An arginine on one strand of the target, a DUF1508 domain-containing protein, offers a long, positively charged side chain at a site built from strands and loops. The binder facing it is a 122-residue nanobody. All structures here are models, so read every outcome as a prediction rather than a measurement.

Target sequence: MGKFAIKPTNDGKYMFNLIANNNQVICTSQTYTSVANCKVGAESVRKNCAVDVEDQTVEGYEVLKNPKYEMYTDAGGKYRFRLKASNGEIVAASQAYADKASCLKGIRSIGSHAPDAEIVVIEPEE

Starting nanobody: QVQLQESGGGSVQAGGSLTLSCAASGYTEGISLYGWFRQAPGKENEGVAAIDVFDGSPTYADSVKGRFTISRDNAKDTVYLRMNSLKPEDTAIYYCASQNMFGGDPGKYDYWGQGTQVTVSS

Numbering is sequential along each chain, with no antibody scheme. Substitutions are always in the binder, whose recognition loops are CDR1, CDR2 and CDR3. Each round modifies the running best, initially the starting nanobody, and is compared with it.

## Round 1

Problem: Is the Q99E + K108E variant worth pursuing for binding?

Solution: Yes, it is predicted to bind better and becomes the running best. In CDR3, Glu99 keeps glutamine's hydrogen bond to the target's Ala75 backbone and adds packing against Ala75 and Asp74, despite sharing the aspartate's charge. Position 108 makes no lasting contact either way. Neither substitution can be credited alone.

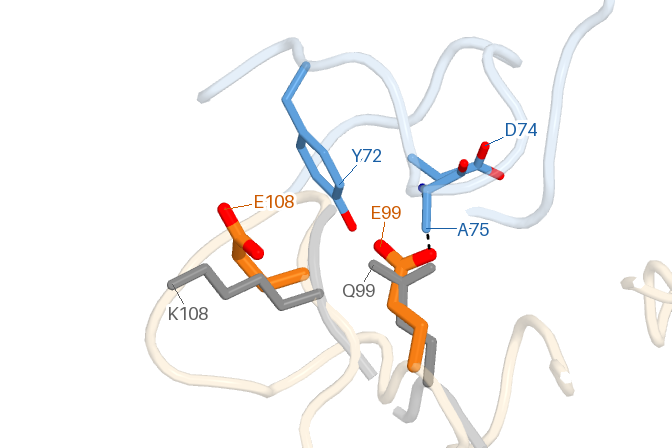
Q99E + K108E near the target's Tyr72, Asp74 and Ala75, with old side chains gray, new ones orange and target residues blue. These views use one predicted model apiece and draw its polar contacts as dashes; the text goes by what most predictions agree on, which may be fewer bonds.

## Round 2

Problem: With L33R, is binding to the target tightened or loosened?

Solution: Seemingly neither in the model, so Leu33 stays. This CDR1 leucine rests on the target's Asp74 and Ala75, whereas arginine rests on Ala75 and Gly76. Its long stem plausibly replaces leucine's packing.

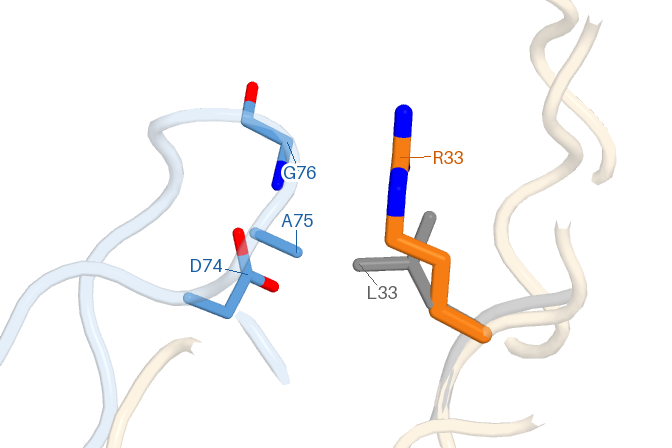
L33R beside the target's Asp74, Ala75 and Gly76.

## Round 3

Problem: Does L33S weaken the interaction between binder and target?

Solution: Yes, the predicted interaction weakens. Serine loses hold of the target's Asp74 and Ala75. Since arginine is tolerated, position 33 probably needs reach more than a strictly nonpolar side chain.

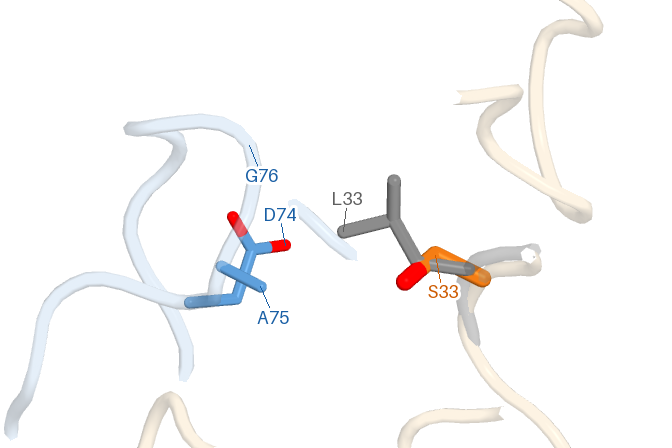
L33S beside the target's Asp74, Ala75 and Gly76.

## Round 4

Problem: Is G107S + Y109D worth pursuing for binding?

Solution: No, it is predicted to bind far worse, and no reliable pose emerges. In CDR3, Gly107 skims the target's Tyr72 through Ala75, and Tyr109 lies against Ala75. Serine may crowd that stretch, while aspartate trades an aromatic ring for a charge.

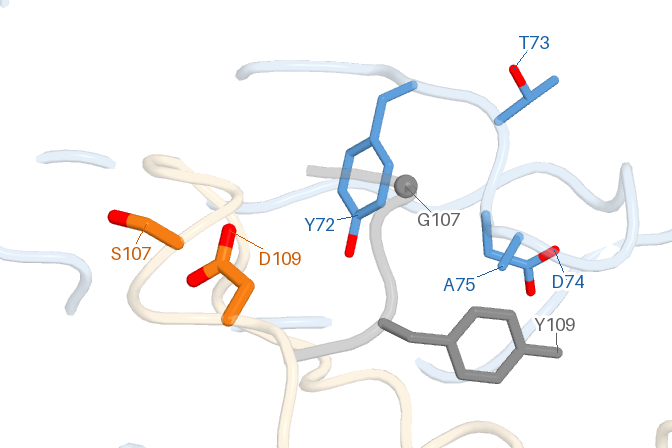
G107S + Y109D overlaid on the earlier pose, with the target's Tyr72 through Ala75.

## Round 5

Problem: With G26T + F102H, is binding tightened or loosened?

Solution: Greatly loosened, the model suggests, with no dependable placement. Gly26 in CDR1 only brushes the target's Asn10 and Asp11, but Phe102 in CDR3 covers its Ser29, Gln30, Ile90, Ala92 and Ala93. Polar histidine may suit that partly hydrophobic patch poorly, though threonine could contribute.

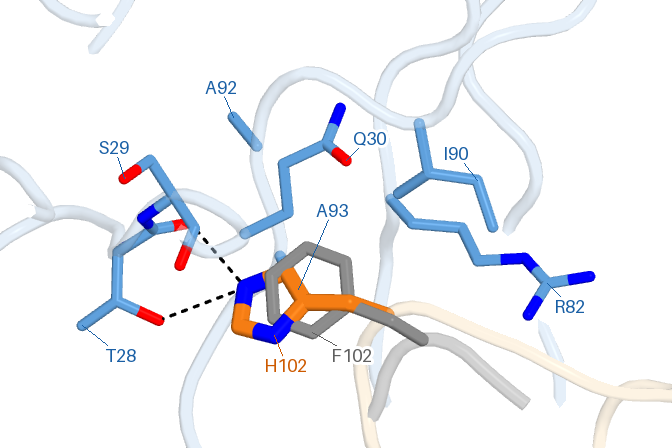
F102H among target residues including Gln30, Ile90 and Ala93.

## Round 6

Problem: Does G107A weaken the interaction?

Solution: Yes, the predicted weakening is large. The new methyl group presses on the target's Asp74, which the binder's Leu33 stops touching. Position 107 probably has little room for a side chain or needs glycine's backbone freedom, and either would also fit the serine variant.

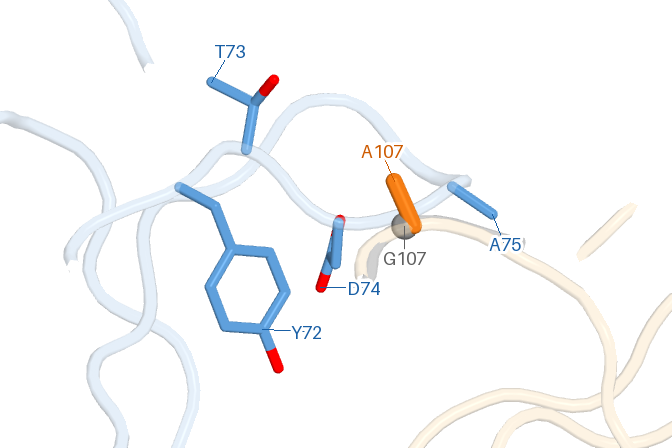
G107A against the target's Tyr72 through Ala75.

## Round 7

Problem: Is G26M + P106G worth pursuing for binding?

Solution: No, it is expected to bind worse. Pro106 in CDR3 sits against the target's Tyr72 and Arg82, which glycine merely grazes. Met26 finds no stable partner, and the binder's Glu29 loses its hydrogen bond to the target's Asn10 backbone. Either loop could be responsible.

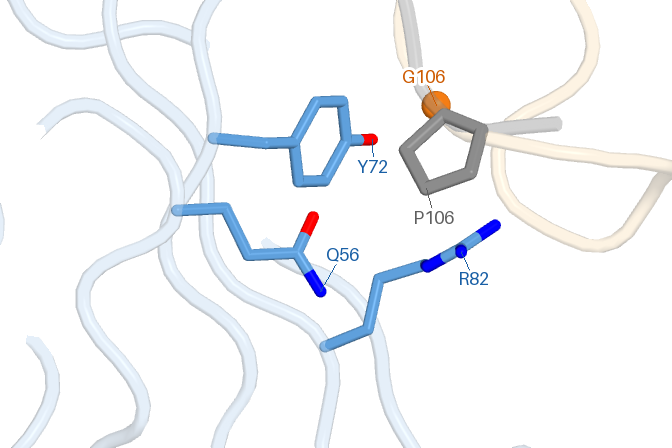
P106G near the target's Gln56, Tyr72 and Arg82.

## Round 8

Problem: With G26E + Y27Q + S32V + D52P, is binding tightened or loosened?

Solution: Much loosened in the prediction, which settles on no pose. Tyr27 in CDR1 normally lies on the target's Thr9 and Thr31 and hydrogen-bonds to its Ser29 backbone. Asp52 in CDR2 forms salt bridges with the target's Lys78 and Arg80, which proline cannot. These losses seem likelier causes than the marginal contacts at 26 and 32.

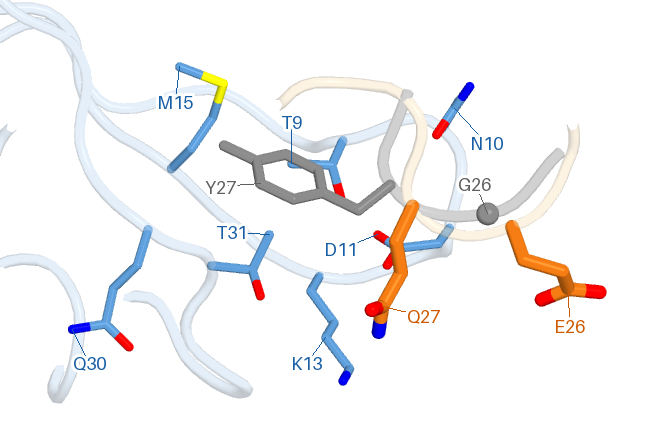
Y27Q + G26E overlaid on the earlier pose, near the target's Thr9, Asn10, Asp11 and Thr31.

## Round 9

Problem: Does Y27S + D52N + F102L + P106A weaken the interaction?

Solution: Yes, severely in the model, leaving the pose uncertain. Three rings that pack against the target disappear, and neutral Asn52 cannot form salt bridges with its Lys78 and Arg80. The blame cannot be divided.

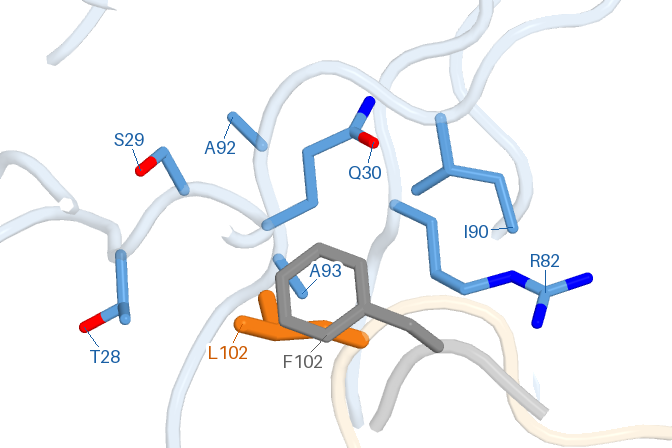
F102L overlaid on the earlier pose, near the target's Gln30, Ile90 and Ala93.

## Round 10

Problem: Is P106D worth pursuing for binding?

Solution: No, computed binding is far worse, without a credible pose. Aspartate might seem a natural partner for the target's Arg82, but proline's ring packs against that residue and Tyr72 while restraining CDR3. Shape apparently matters more here than opposite charge.

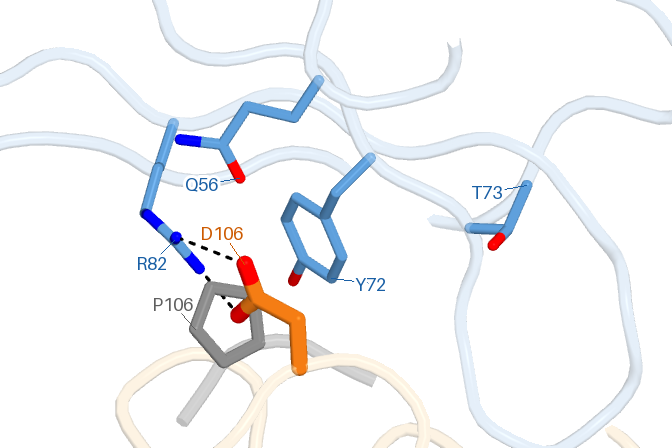
P106D near the target's Tyr72, Thr73 and Arg82.

## Round 11

Problem: With F54G, is binding tightened or loosened?

Solution: Tightened, by the look of the model, so F54G joins the running best. Phe54 in CDR2 leans on the target's Gln95, and glycine gives up that contact. The contacts do not explain the gain; perhaps the loop settles more easily without the ring.

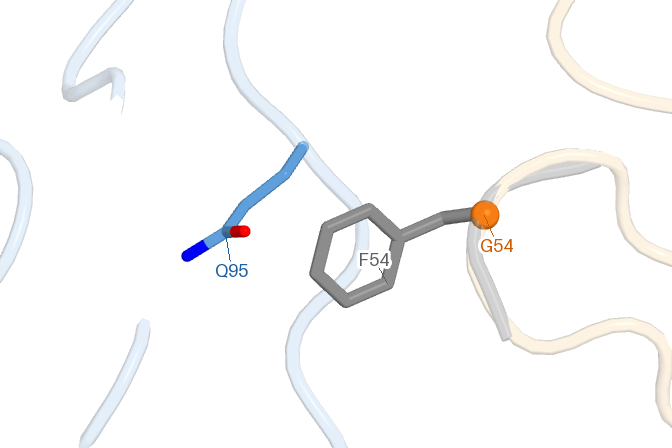
F54G beside the target's Gln95.

## Round 12

Problem: Does S57G + F102Y + G103P + Y109V weaken the interaction?

Solution: Yes, predicted binding falls sharply, and no trustworthy pose remains. Ser57 in CDR2 hydrogen-bonds to the target's Lys78, and the Gly103 backbone in CDR3 to its Arg82. Glycine removes the serine hydroxyl, and proline may distort that backbone. The aromatic contacts at 102 and 109 change too, so no single cause stands out.

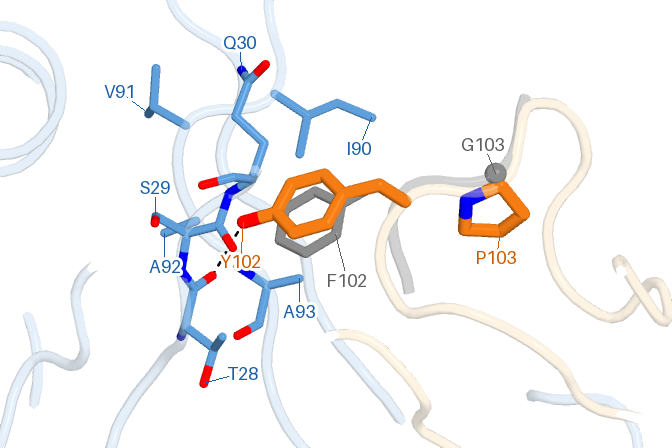
F102Y + G103P near the target's Ser29, Gln30 and Ile90 through Ala93.

## Round 13

Problem: Is G26A + S32L + D55G + Y109D worth pursuing for binding?

Solution: No, it is predicted to bind far worse and cannot be placed reliably. Asp55 in CDR2 can no longer pair with the target's Lys78, and the Tyr109 ring leaves the target's Ala75. Those losses could mask any effect of Ala26, or of enlarging Ser32 beside the target's Arg80.

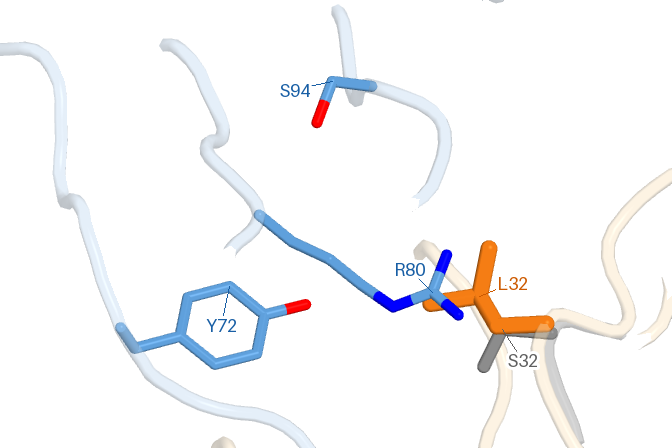
S32L near the target's Tyr72, Arg80 and Ser94.

## Round 14

Problem: With F102V, is binding tightened or loosened?

Solution: Loosened, according to the model. Valine still reaches the target's Gln30 and Ile90 but misses Ser29, Ala92 and Ala93, and neighboring binder contacts shift. This lone substitution suggests that the patch needs breadth as well as hydrophobicity.

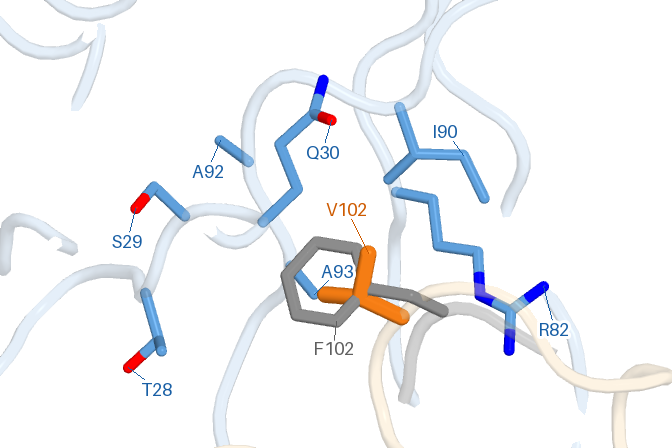
F102V among the target's Ser29, Gln30, Ile90, Ala92 and Ala93.

## Round 15

Problem: Does G30S + S32I + L33R + N100S weaken the interaction?

Solution: No, the predicted interaction tightens, and all four substitutions carry forward. In CDR1, Ile32 packs against the target's Asp74 and Arg80, where serine only grazed Arg80, and Arg33 covers Ala75 and Gly76. Ser30 and Ser100 make no persistent contact. The gain survives losing the binder's Asp52 bridge to Arg80 and Ser57 bond to Lys78. Isoleucine is a plausible contributor, but is never tested alone.

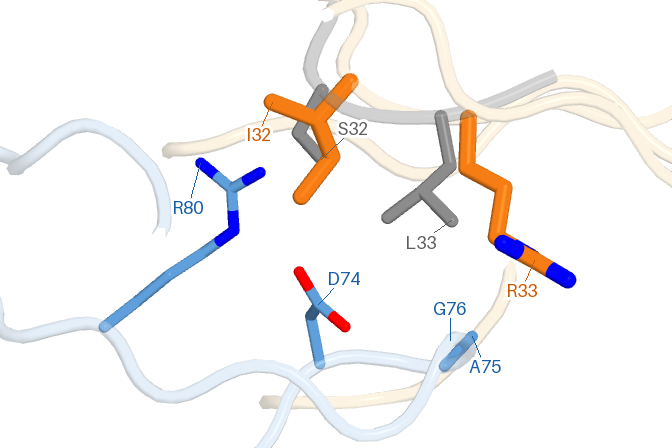
L33R + S32I against the target's Asp74, Ala75, Gly76 and Arg80.

## Round 16

Problem: Is G26S + Y27N + F102Y + G103R worth pursuing for binding?

Solution: No, modeled binding is far worse. Tyr102 adds hydrogen bonds to the target's backbone from Thr28 to Gln30. However, Asn27 gives up tyrosine's packing and its bond to the target's Ser29, Arg103 loses the backbone bond to the target's Arg82, and Ser26 holds nothing. The losses seem to outweigh the new bonds.

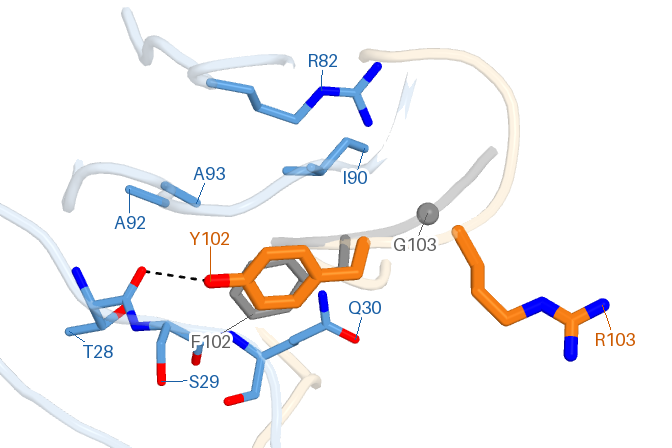
F102Y + G103R near the target's Thr28 through Gln30, Arg82 and Ile90.

## Round 17

Problem: With G26L + I32E + D55W + Y109M, is binding tightened or loosened?

Solution: Greatly loosened in the model, with no convincing pose. Glu32 could attract the target's Arg80 but also repel its Asp74, both of which isoleucine packs against. Trp55 forfeits the salt bridge to the target's Lys78, Met109 replaces the ring on its Ala75, and Leu26 adds bulk near its Asp11. Any of these may contribute.

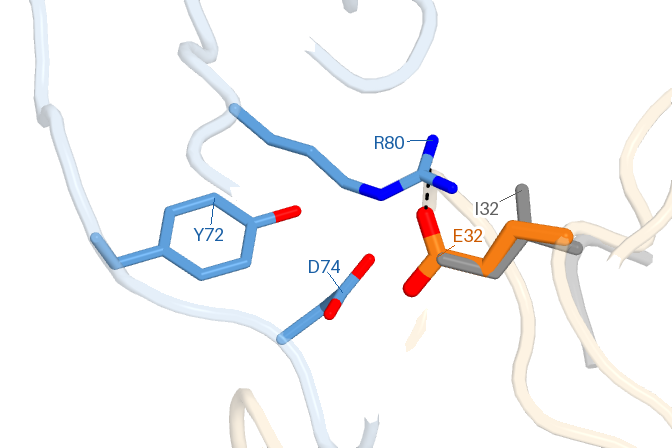
I32E near the target's Tyr72, Asp74 and Arg80.

## Round 18

Problem: Does G104P weaken the interaction?

Solution: No, the predicted interaction tightens, and the substitution is kept. Gly104 in CDR3 has no lasting contact, and proline only brushes the target's Arg82. Contacts explain little here; proline may instead hold the loop in a favorable shape.

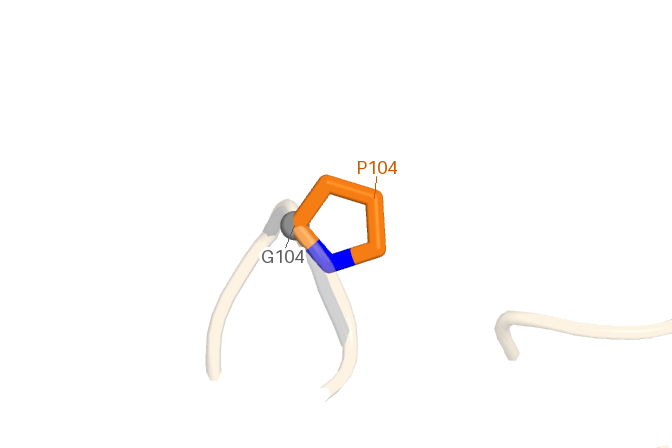
G104P, with no target residue close enough to be drawn.

## The overall best

The best design carries G30S + S32I + L33R + F54G + Q99E + N100S + G104P + K108E. It is predicted to bind far better than the starting nanobody, with a confidently modeled interface.

Final nanobody: QVQLQESGGGSVQAGGSLTLSCAASGYTESIIRYGWFRQAPGKENEGVAAIDVGDGSPTYADSVKGRFTISRDNAKDTVYLRMNSLKPEDTAIYYCASESMFGPDPGEYDYWGQGTQVTVSS

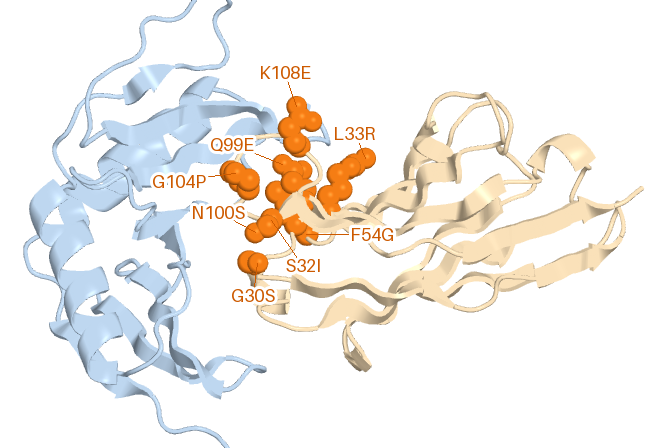
The final complex, with the target pale blue, the binder pale orange and side chains that differ from the start as orange spheres.

## What this target wants

In CDR3, the predictions favor a broad hydrophobic side chain at 102, against the target's Ser29, Gln30, Ile90 and Ala93. Around the target's Arg82, they favor Gly103 for a backbone hydrogen bond, Pro106 for packing, and Pro104, probably for rigidity. Along the target's Tyr72 to Gly76, they favor glycine at 107 and a side chain with reach at 33.

Other preferences rest on combined substitutions and are less certain: Tyr27 on the target's Thr9 and Thr31, Ile32 on its Asp74 and Arg80, Glu99 and Tyr109 on its Ala75, and acidic residues at 52 and 55 facing its Lys78.

The predictions argue against shrinking 33 to serine or 102 to valine, adding even a methyl group at 107, or swapping Pro106 for aspartate. Not every contact earns its place, however: at 54, they favor glycine over a ring that touches the target.